User: What surface does this antibody Fv cover on its target, a protein-tyrosine-phosphatase from Candidatus Competibacteraceae bacterium?

Target: MFERILVLCTGNICRSPMATAVLHQRLQAKSQPADIRSAGIGAMTSHPAEEPAQALMRARGLDISSHRAQQVNHDLLRWAQLIFVMELYQRDAVLAMDPTLRGKVFLLGHWIGESIPDPYQQEQAAYEKALALIDHALDAWMDKL

Starting design: VH: QVQLQQSGADLVRPGASVKLSCTASGFTITDDLMHWVKQRPEQGLEWIGRINPQFGTTKYAPKFQDKATLTADTSSNTAYLQLSSLTSEDTAVYYCGRDRHILSWGQGTTLTVSS VL: DIVMTQSQKLMSTSVGDRVSITCKASQIVYPRLAWYQQKPGQSPKPLIYLMQFRHTGVPDRFTGSGSGTDFTLTINNVQSDDLADYFCLQDYKLPNTFGAGTKLELK

In silico complex, binder last:
Amino acid sequence: MFERILVLCTGNICRSPMATAVLHQRLQAKSQPADIRSAGIGAMTSHPAEEPAQALMRARGLDISSHRAQQVNHDLLRWAQLIFVMELYQRDAVLAMDPTLRGKVFLLGHWIGESIPDPYQQEQAAYEKALALIDHALDAWMDKL
Amino acid sequence: QVQLQQSGADLVRPGASVKLSCTASGFTITDDLMHWVKQRPEQGLEWIGRINPQFGTTKYAPKFQDKATLTADTSSNTAYLQLSSLTSEDTAVYYCGRDRHILSWGQGTTLTVSS
Amino acid sequence: DIVMTQSQKLMSTSVGDRVSITCKASQIVYPRLAWYQQKPGQSPKPLIYLMQFRHTGVPDRFTGSGSGTDFTLTINNVQSDDLADYFCLQDYKLPNTFGAGTKLELK
Repeated sequence: MFERILVLCTGNICRSPMATAVLHQRLQAKSQPADIRSAGIGAMTSHPAEEPAQALMRARGLDISSHRAQQVNHDLLRWAQLIFVMELYQRDAVLAMDPTLRGKVFLLGHWIGESIPDPYQQEQAAYEKALALIDHALDAWMDKL
Repeated sequence: QVQLQQSGADLVRPGASVKLSCTASGFTITDDLMHWVKQRPEQGLEWIGRINPQFGTTKYAPKFQDKATLTADTSSNTAYLQLSSLTSEDTAVYYCGRDRHILSWGQGTTLTVSS
Repeated sequence: DIVMTQSQKLMSTSVGDRVSITCKASQIVYPRLAWYQQKPGQSPKPLIYLMQFRHTGVPDRFTGSGSGTDFTLTINNVQSDDLADYFCLQDYKLPNTFGAGTKLELK
């Protein structure tokens, strides 16, 4: 059972805030609460989540308006028992910081064979695609968490 | 191998329109954003705009809003840049670029607008 | 529009030197900055994305760094093949904008 989960993307304003909120909701629904945090490998530090991401979460009854982007660091990486990334280059960046993390860093889309594309500076439809992939990826993870 | 093959050099008259093409191989254009960039020796590189071929949606730099039209044909894996009401200021090399966190560029198309 | 300034238009160097090419943005663009190399008659080639990550096949003697508005491309142990124009690009805010370029030539 994982109690400390870190969700990474690049800027920490589009994908990881949504994925964190959805994962938290799903684990709460299973009575398996975890401490879920998010960060970016090149974070737009202190920025809120992008408005299309906030709108999609509000449509599900999830409020991420208090989220502020943070840069991934060694303390967060050490804190986590499980680390999710959206794309392979993000995993490579994490492993460049600490190669011993290889056993706990996974693509969120690992089981569905997909990366989660970055919707930054794109239309609402791109955010919807990313969220649909996050849902699909998390469906496959729930039996393993 | 990923490749962007652009249409050949063109010579056109002022006031005409031209449509430049950029055909991808080694990837499907609906998976990425496709960008267009103009280069002139004294003006450097200027971003024209980009298209998301999956949704057909576009963004343009304000300077090019009334000059350029970006389209894509997913069946031929080809992006297009149409330039209208050509003037000598449109004489340039035009590049298409695949966006995977950084632009990977085609070979460029030289457009010359006659005087 | 965000103005990207490369104050060094031309830099002369020798093989084996370490050079630093700078790019300054008119507002914060961190971490959304990329570097490109262009040789005469060729299209730009990607070097660095998201300020610090090397594109596939780029030698590790190329490094990117910076903060906020100030960015540097560093080339260690310059080779003759590195003699080219170097451009920065921001994709923090539309329209995306390029620096005017820095030409690196052999002394």

Model: It covers several loops and the neighbouring helices, a surface mixing exposed hydrophobic side chains with polar and charged ones. All structures and binding outcomes here are computed, not measured. Numbering is sequential along each chain. Binder residues are labelled heavy or light, and the rest belong to the target.

User: What does heavy Asn52Ser do in CDR-H2?

Model: It gives a predicted loss. Heavy Asn52 hydrogen-bonds to target Gln122, which serine seems too short to reach well. Nearby, Glu123 loses its bonds to heavy Arg50 and Thr57 and pairs with heavy Lys59 instead. The starting design stays.

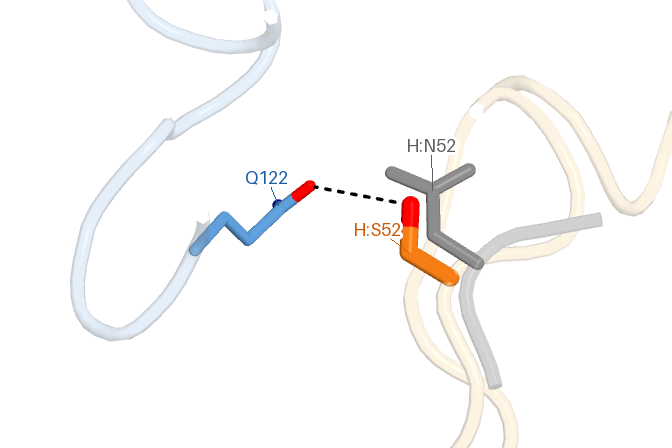
Heavy Asn52Ser beside target Gln122, with the old side chain gray, the new one orange and target residues blue. In every panel, a dashed line is a polar contact in that particular model; the discussion ignores those that don't recur across predictions.

User: What about heavy Gln54Asp in CDR-H2 with heavy Arg100His in CDR-H3?

Model: This variant is a better predicted binder and becomes the best design so far. Where glutamine only grazes target Lys129, the negatively charged aspartate forms a salt bridge. The arginine has no lasting partner, whereas histidine rests against Asp118 and Tyr120 and hydrogen-bonds to the Asp118 backbone. Heavy Phe55 also reaches Lys129, and Glu123 again switches to heavy Lys59. Either edit, or both, could account for the gain.

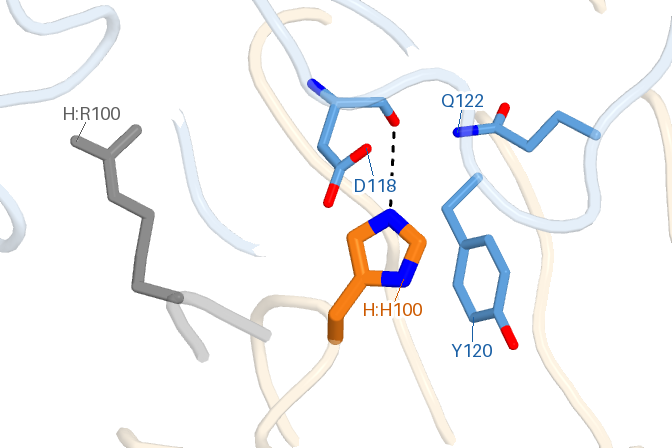
Heavy Arg100His with target Asp118, Tyr120 and Gln122, the old binder overlaid on the new pose.

User: And heavy Asp54Pro with light Tyr92His in CDR-L3?

Model: The pair brings a large predicted loss. It removes the aspartate that pairs with target Lys129 and the tyrosine ring lying against Met44. The variant cannot be placed reliably on the target, so its new contacts and each edit's share of the loss are unknown.

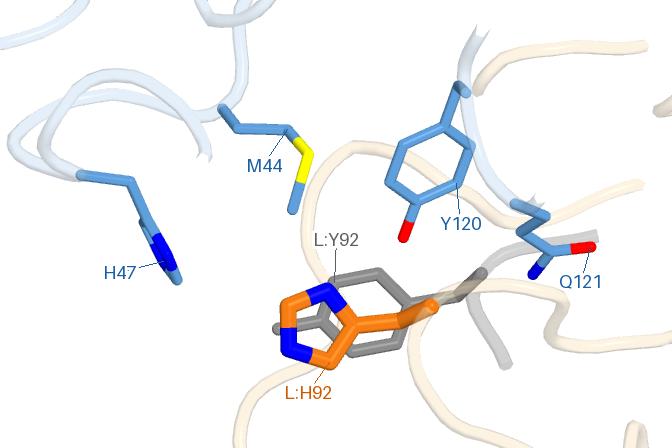
Light Tyr92His with target Met44, His47, Tyr120 and Gln121.

User: How does heavy Asp31His in CDR-H1 fare?

Model: Predicted binding is essentially unchanged, and the edit is not kept. Aspartate skims target Pro117, and histidine skims Glu114 and Pro117, so neither appears to contribute much.

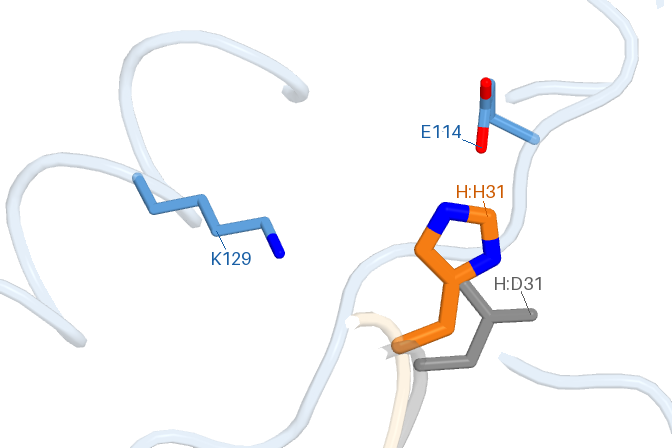
Heavy Asp31His with target Glu114 and Lys129.

User: What happens with heavy Phe55Trp in CDR-H2?

Model: It is predicted to diminish binding. Both rings lie on a target helix at Ala125, Ala126 and Lys129, while Glu123 trades its salt bridge with heavy Lys59 for a hydrogen bond with heavy Thr57. The extra bulk finds no new partner, though the contacts do not clearly explain the loss.

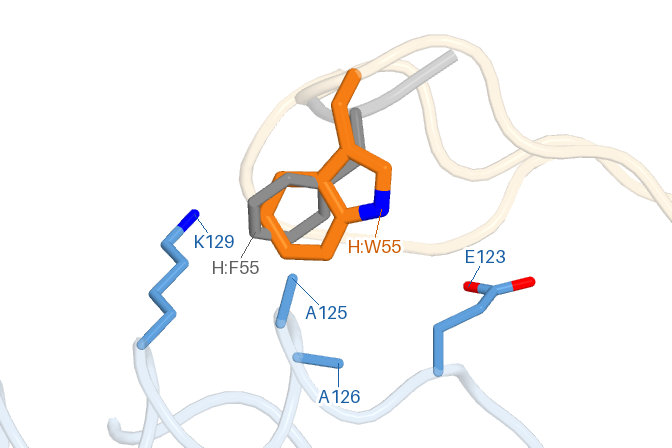
Heavy Phe55Trp with target Glu123, Ala125, Ala126 and Lys129.

User: And light Pro31Arg in CDR-L1?

Model: This edit is predicted to boost binding and joins the best design so far. Proline sits against target Gly42 and Ala43. Arginine keeps the Gly42 contact and extends to Gln71, touching it and donating a hydrogen bond. Next door, light Tyr30 settles against Met44 and His47 and hydrogen-bonds to the latter. Both the longer reach and the neighbour's packing may help.

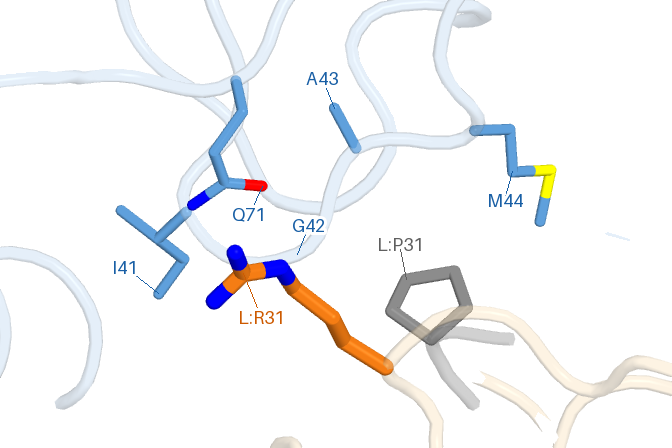
Light Pro31Arg with target Ile41, Gly42, Ala43, Met44 and Gln71.

User: What about light Tyr30Asn and light Arg32Lys, on either side of it?

Model: That variant is a far poorer predicted binder. Asparagine gives up the ring's hold on target His47 and only brushes Met44. Lysine keeps the positive charge but loses arginine's close fit against Met44 and Tyr120. Looser packing around Met44 is a plausible cause, though the edits cannot be separated.

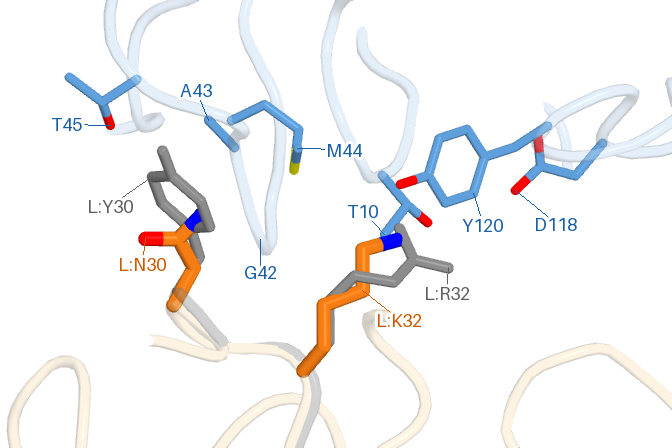
Light Tyr30Asn and Arg32Lys with target residues including Gly42, Met44 and Tyr120.

User: How about light Tyr30Phe with light Asp91Ser in CDR-L3?

Model: Predicted binding holds level, and neither edit is adopted. Phenylalanine still covers target Met44 and His47 without the hydrogen bond, suggesting that the ring matters more than the hydroxyl. At light position 91, both residues make only glancing contact with Tyr120 and Gln121.

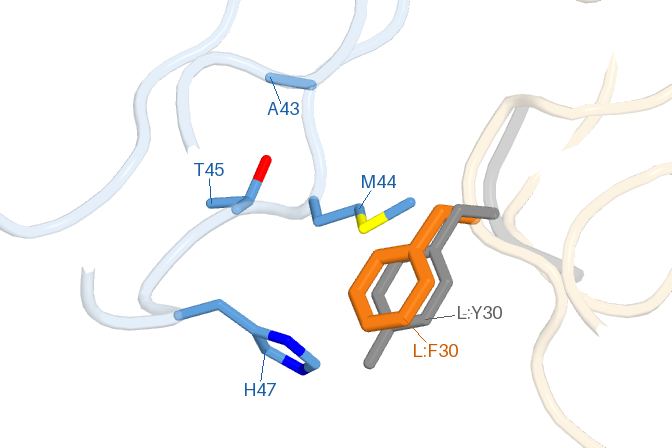
Light Tyr30Phe with target Ala43, Met44, Thr45 and His47.

User: What does heavy Leu33Gln do in CDR-H1?

Model: It makes no appreciable difference to predicted binding, so leucine stays. Glutamine fits more closely against target Gln122, and heavy Asp32 is no longer near the like-charged Glu87. However, heavy His100 loses its hydrogen bond to Asp118, and these effects may cancel.

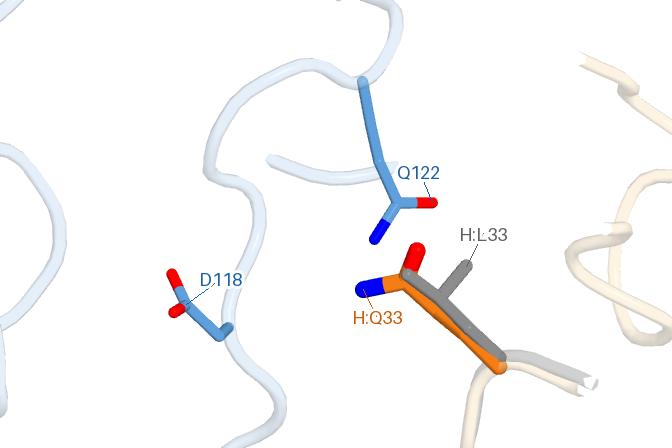
Heavy Leu33Gln with target Asp118 and Gln122.

User: And the framework edit light Tyr49Arg?

Model: The result is a predicted loss. The binder's tyrosine leans on target Tyr89 and hydrogen-bonds to its backbone. Arginine keeps the contact but not the bond, and a flexible, charged side chain may fit here less well than a ring.

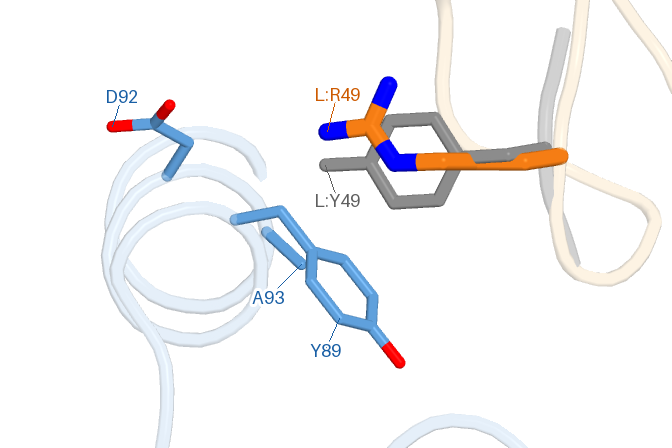
Light Tyr49Arg with target Tyr89, Asp92 and Ala93.

User: What comes of light Tyr30Pro with light Leu94Phe in CDR-L3?

Model: Together they are predicted to diminish binding sharply. Proline loses target His47 and scarcely reaches Met44. Phenylalanine meets Gln121 just as leucine does, and the salt bridge from heavy Lys59 to Glu123 disappears. The missing ring at light position 30 is a reasonable suspect, but the other edit may contribute.

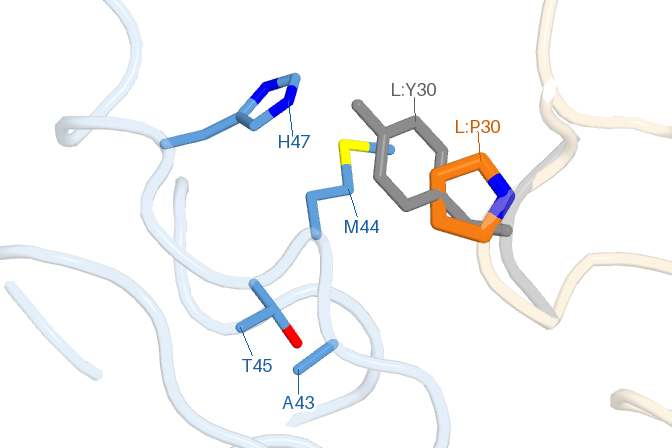
Light Tyr30Pro with target Ala43, Met44, Thr45 and His47.

User: How does light Arg31Asn compare?

Model: It is a poorer predicted binder, so arginine remains. The shorter asparagine leaves target Gln71, instead touching Met44 and hydrogen-bonding to the backbone of Gly42 and Ala43. The binder shifts, rearranging heavy-chain contacts around Glu123 and taking heavy Phe55 off Lys129. The new bonds apparently do not repay what is lost.

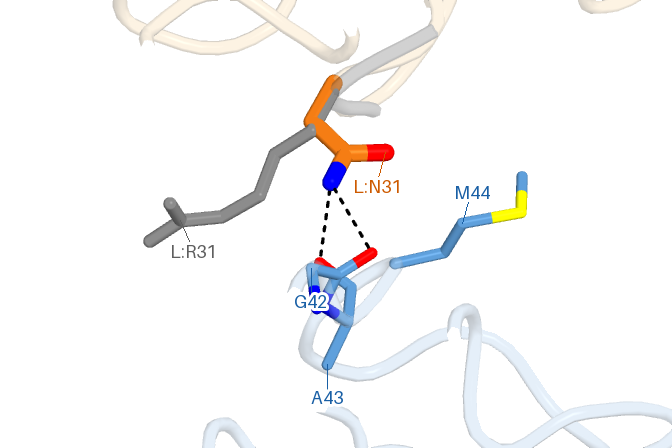
Light Arg31Asn with target Gly42, Ala43 and Met44, the old binder overlaid on the new pose.

User: What about light Tyr30Phe with light Arg32His?

Model: Predicted binding is about the same, and the pair is not carried forward. Phenylalanine lies against target Met44, Thr45 and His47. Histidine exchanges arginine's packing against Met44 and Tyr120 for a hydrogen bond to the Gly42 backbone. Light Arg31 also loses its hydrogen bond to Gln71, so that bond alone probably does not explain its value.

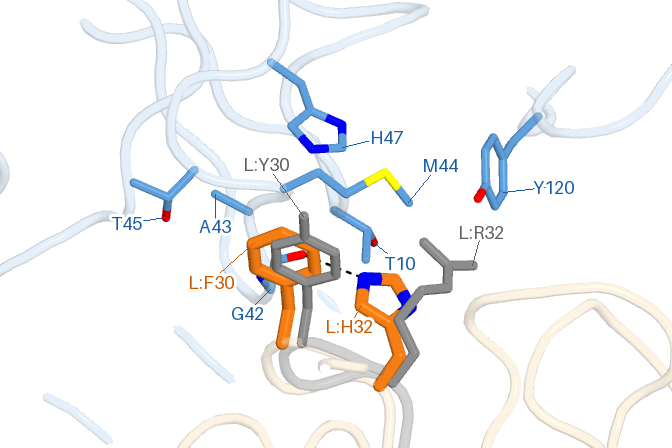
Light Tyr30Phe and Arg32His with target residues including Gly42, Met44, His47 and Tyr120.

User: And light Tyr30Phe with light His55Tyr in CDR-L2?

Model: There is no clear predicted gain or loss, and the best design so far stands. Phenylalanine preserves the packing against target Met44 and His47, while neither residue at light position 55 makes lasting contact with the target.

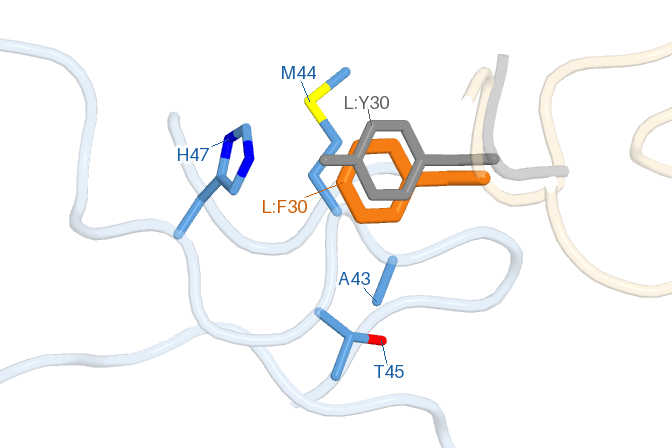
Light Tyr30Phe beside target Ala43, Met44, Thr45 and His47.

User: What does heavy Asn52Gly do?

Model: It produces a predicted loss. As with serine, the hydrogen bond to target Gln122 goes. Heavy Phe55 also comes away from Ala125, Ala126 and Lys129, perhaps because glycine makes the loop more flexible.

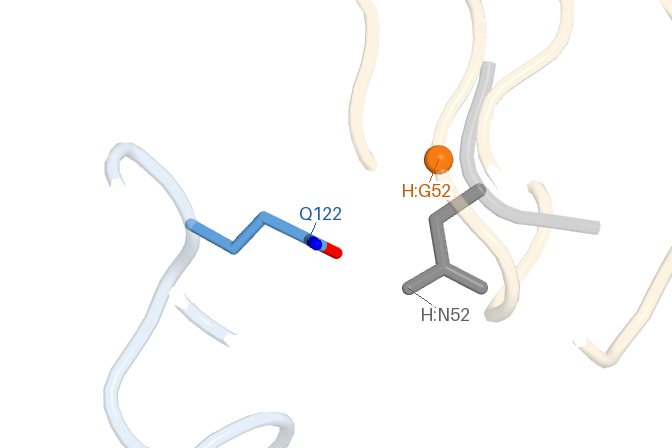
Heavy Asn52Gly with target Gln122.

User: How about light Leu50Met in CDR-L2 with light Tyr92Gly?

Model: This variant is a poorer predicted binder. Methionine keeps leucine's contacts with target Thr10 and Ile41 and adds Gly42. Glycine retains the backbone hydrogen bonds to Tyr120 and Gln121 but has no ring to set against Met44. That gap may explain the loss, although neither edit appears alone.

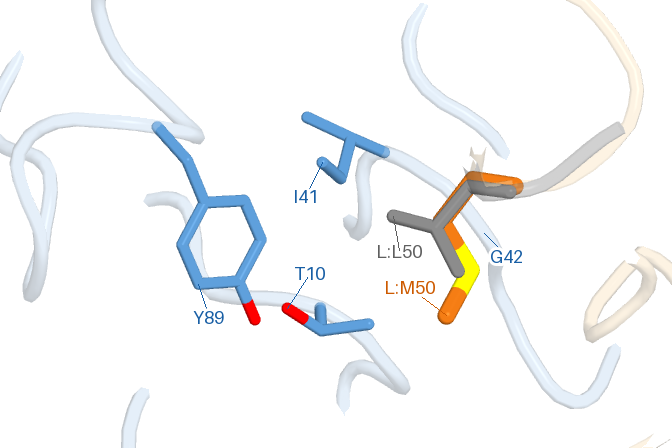
Light Leu50Met with target Thr10, Ile41, Gly42 and Tyr89.

User: And light Tyr30Phe by itself?

Model: It leaves predicted binding much as it is, and tyrosine is retained. The ring still rests on target Met44 and His47, so the lost hydrogen bond to His47 looks dispensable.

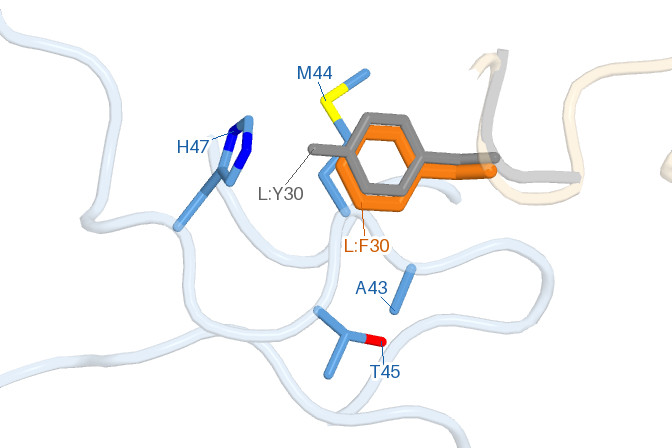
Light Tyr30Phe near target Ala43, Met44, Thr45 and His47.

User: Which design is best overall?

Model: The one carrying heavy Gln54Asp, heavy Arg100His and light Pro31Arg, a far better predicted binder than the starting design.

Its sequence: VH: QVQLQQSGADLVRPGASVKLSCTASGFTITDDLMHWVKQRPEQGLEWIGRINPDFGTTKYAPKFQDKATLTADTSSNTAYLQLSSLTSEDTAVYYCGRDHHILSWGQGTTLTVSS VL: DIVMTQSQKLMSTSVGDRVSITCKASQIVYRRLAWYQQKPGQSPKPLIYLMQFRHTGVPDRFTGSGSGTDFTLTINNVQSDDLADYFCLQDYKLPNTFGAGTKLELK

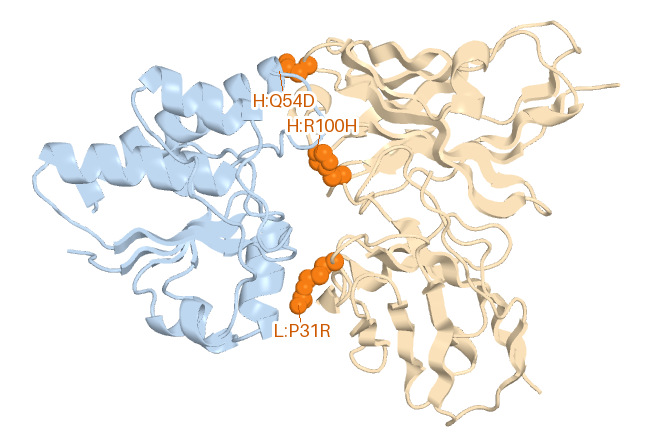
The final complex, with the target pale blue, the binder pale orange and side chains that differ from the start as orange spheres.

User: So what does this target want from a binder?

Model: On the heavy chain, the predictions favor asparagine at 52 for target Gln122, and phenylalanine over tryptophan at 55 for the helix around Ala125. They also favor aspartate at heavy 54, facing Lys129, together with histidine at heavy 100, against Asp118 and Tyr120, though these two are supported only as a pair.

On the light chain, they favor arginine at 31, long enough to reach target Gln71, and tyrosine at 49 against Tyr89. The patch around Met44 appears to suit aromatic rings, with tyrosine or phenylalanine at light 30 and tyrosine at light 92. The predictions argue against shrinking heavy 52, shortening light 31 or putting arginine at light 49 and, on the less direct evidence of paired edits, against stripping away the rings that cover Met44.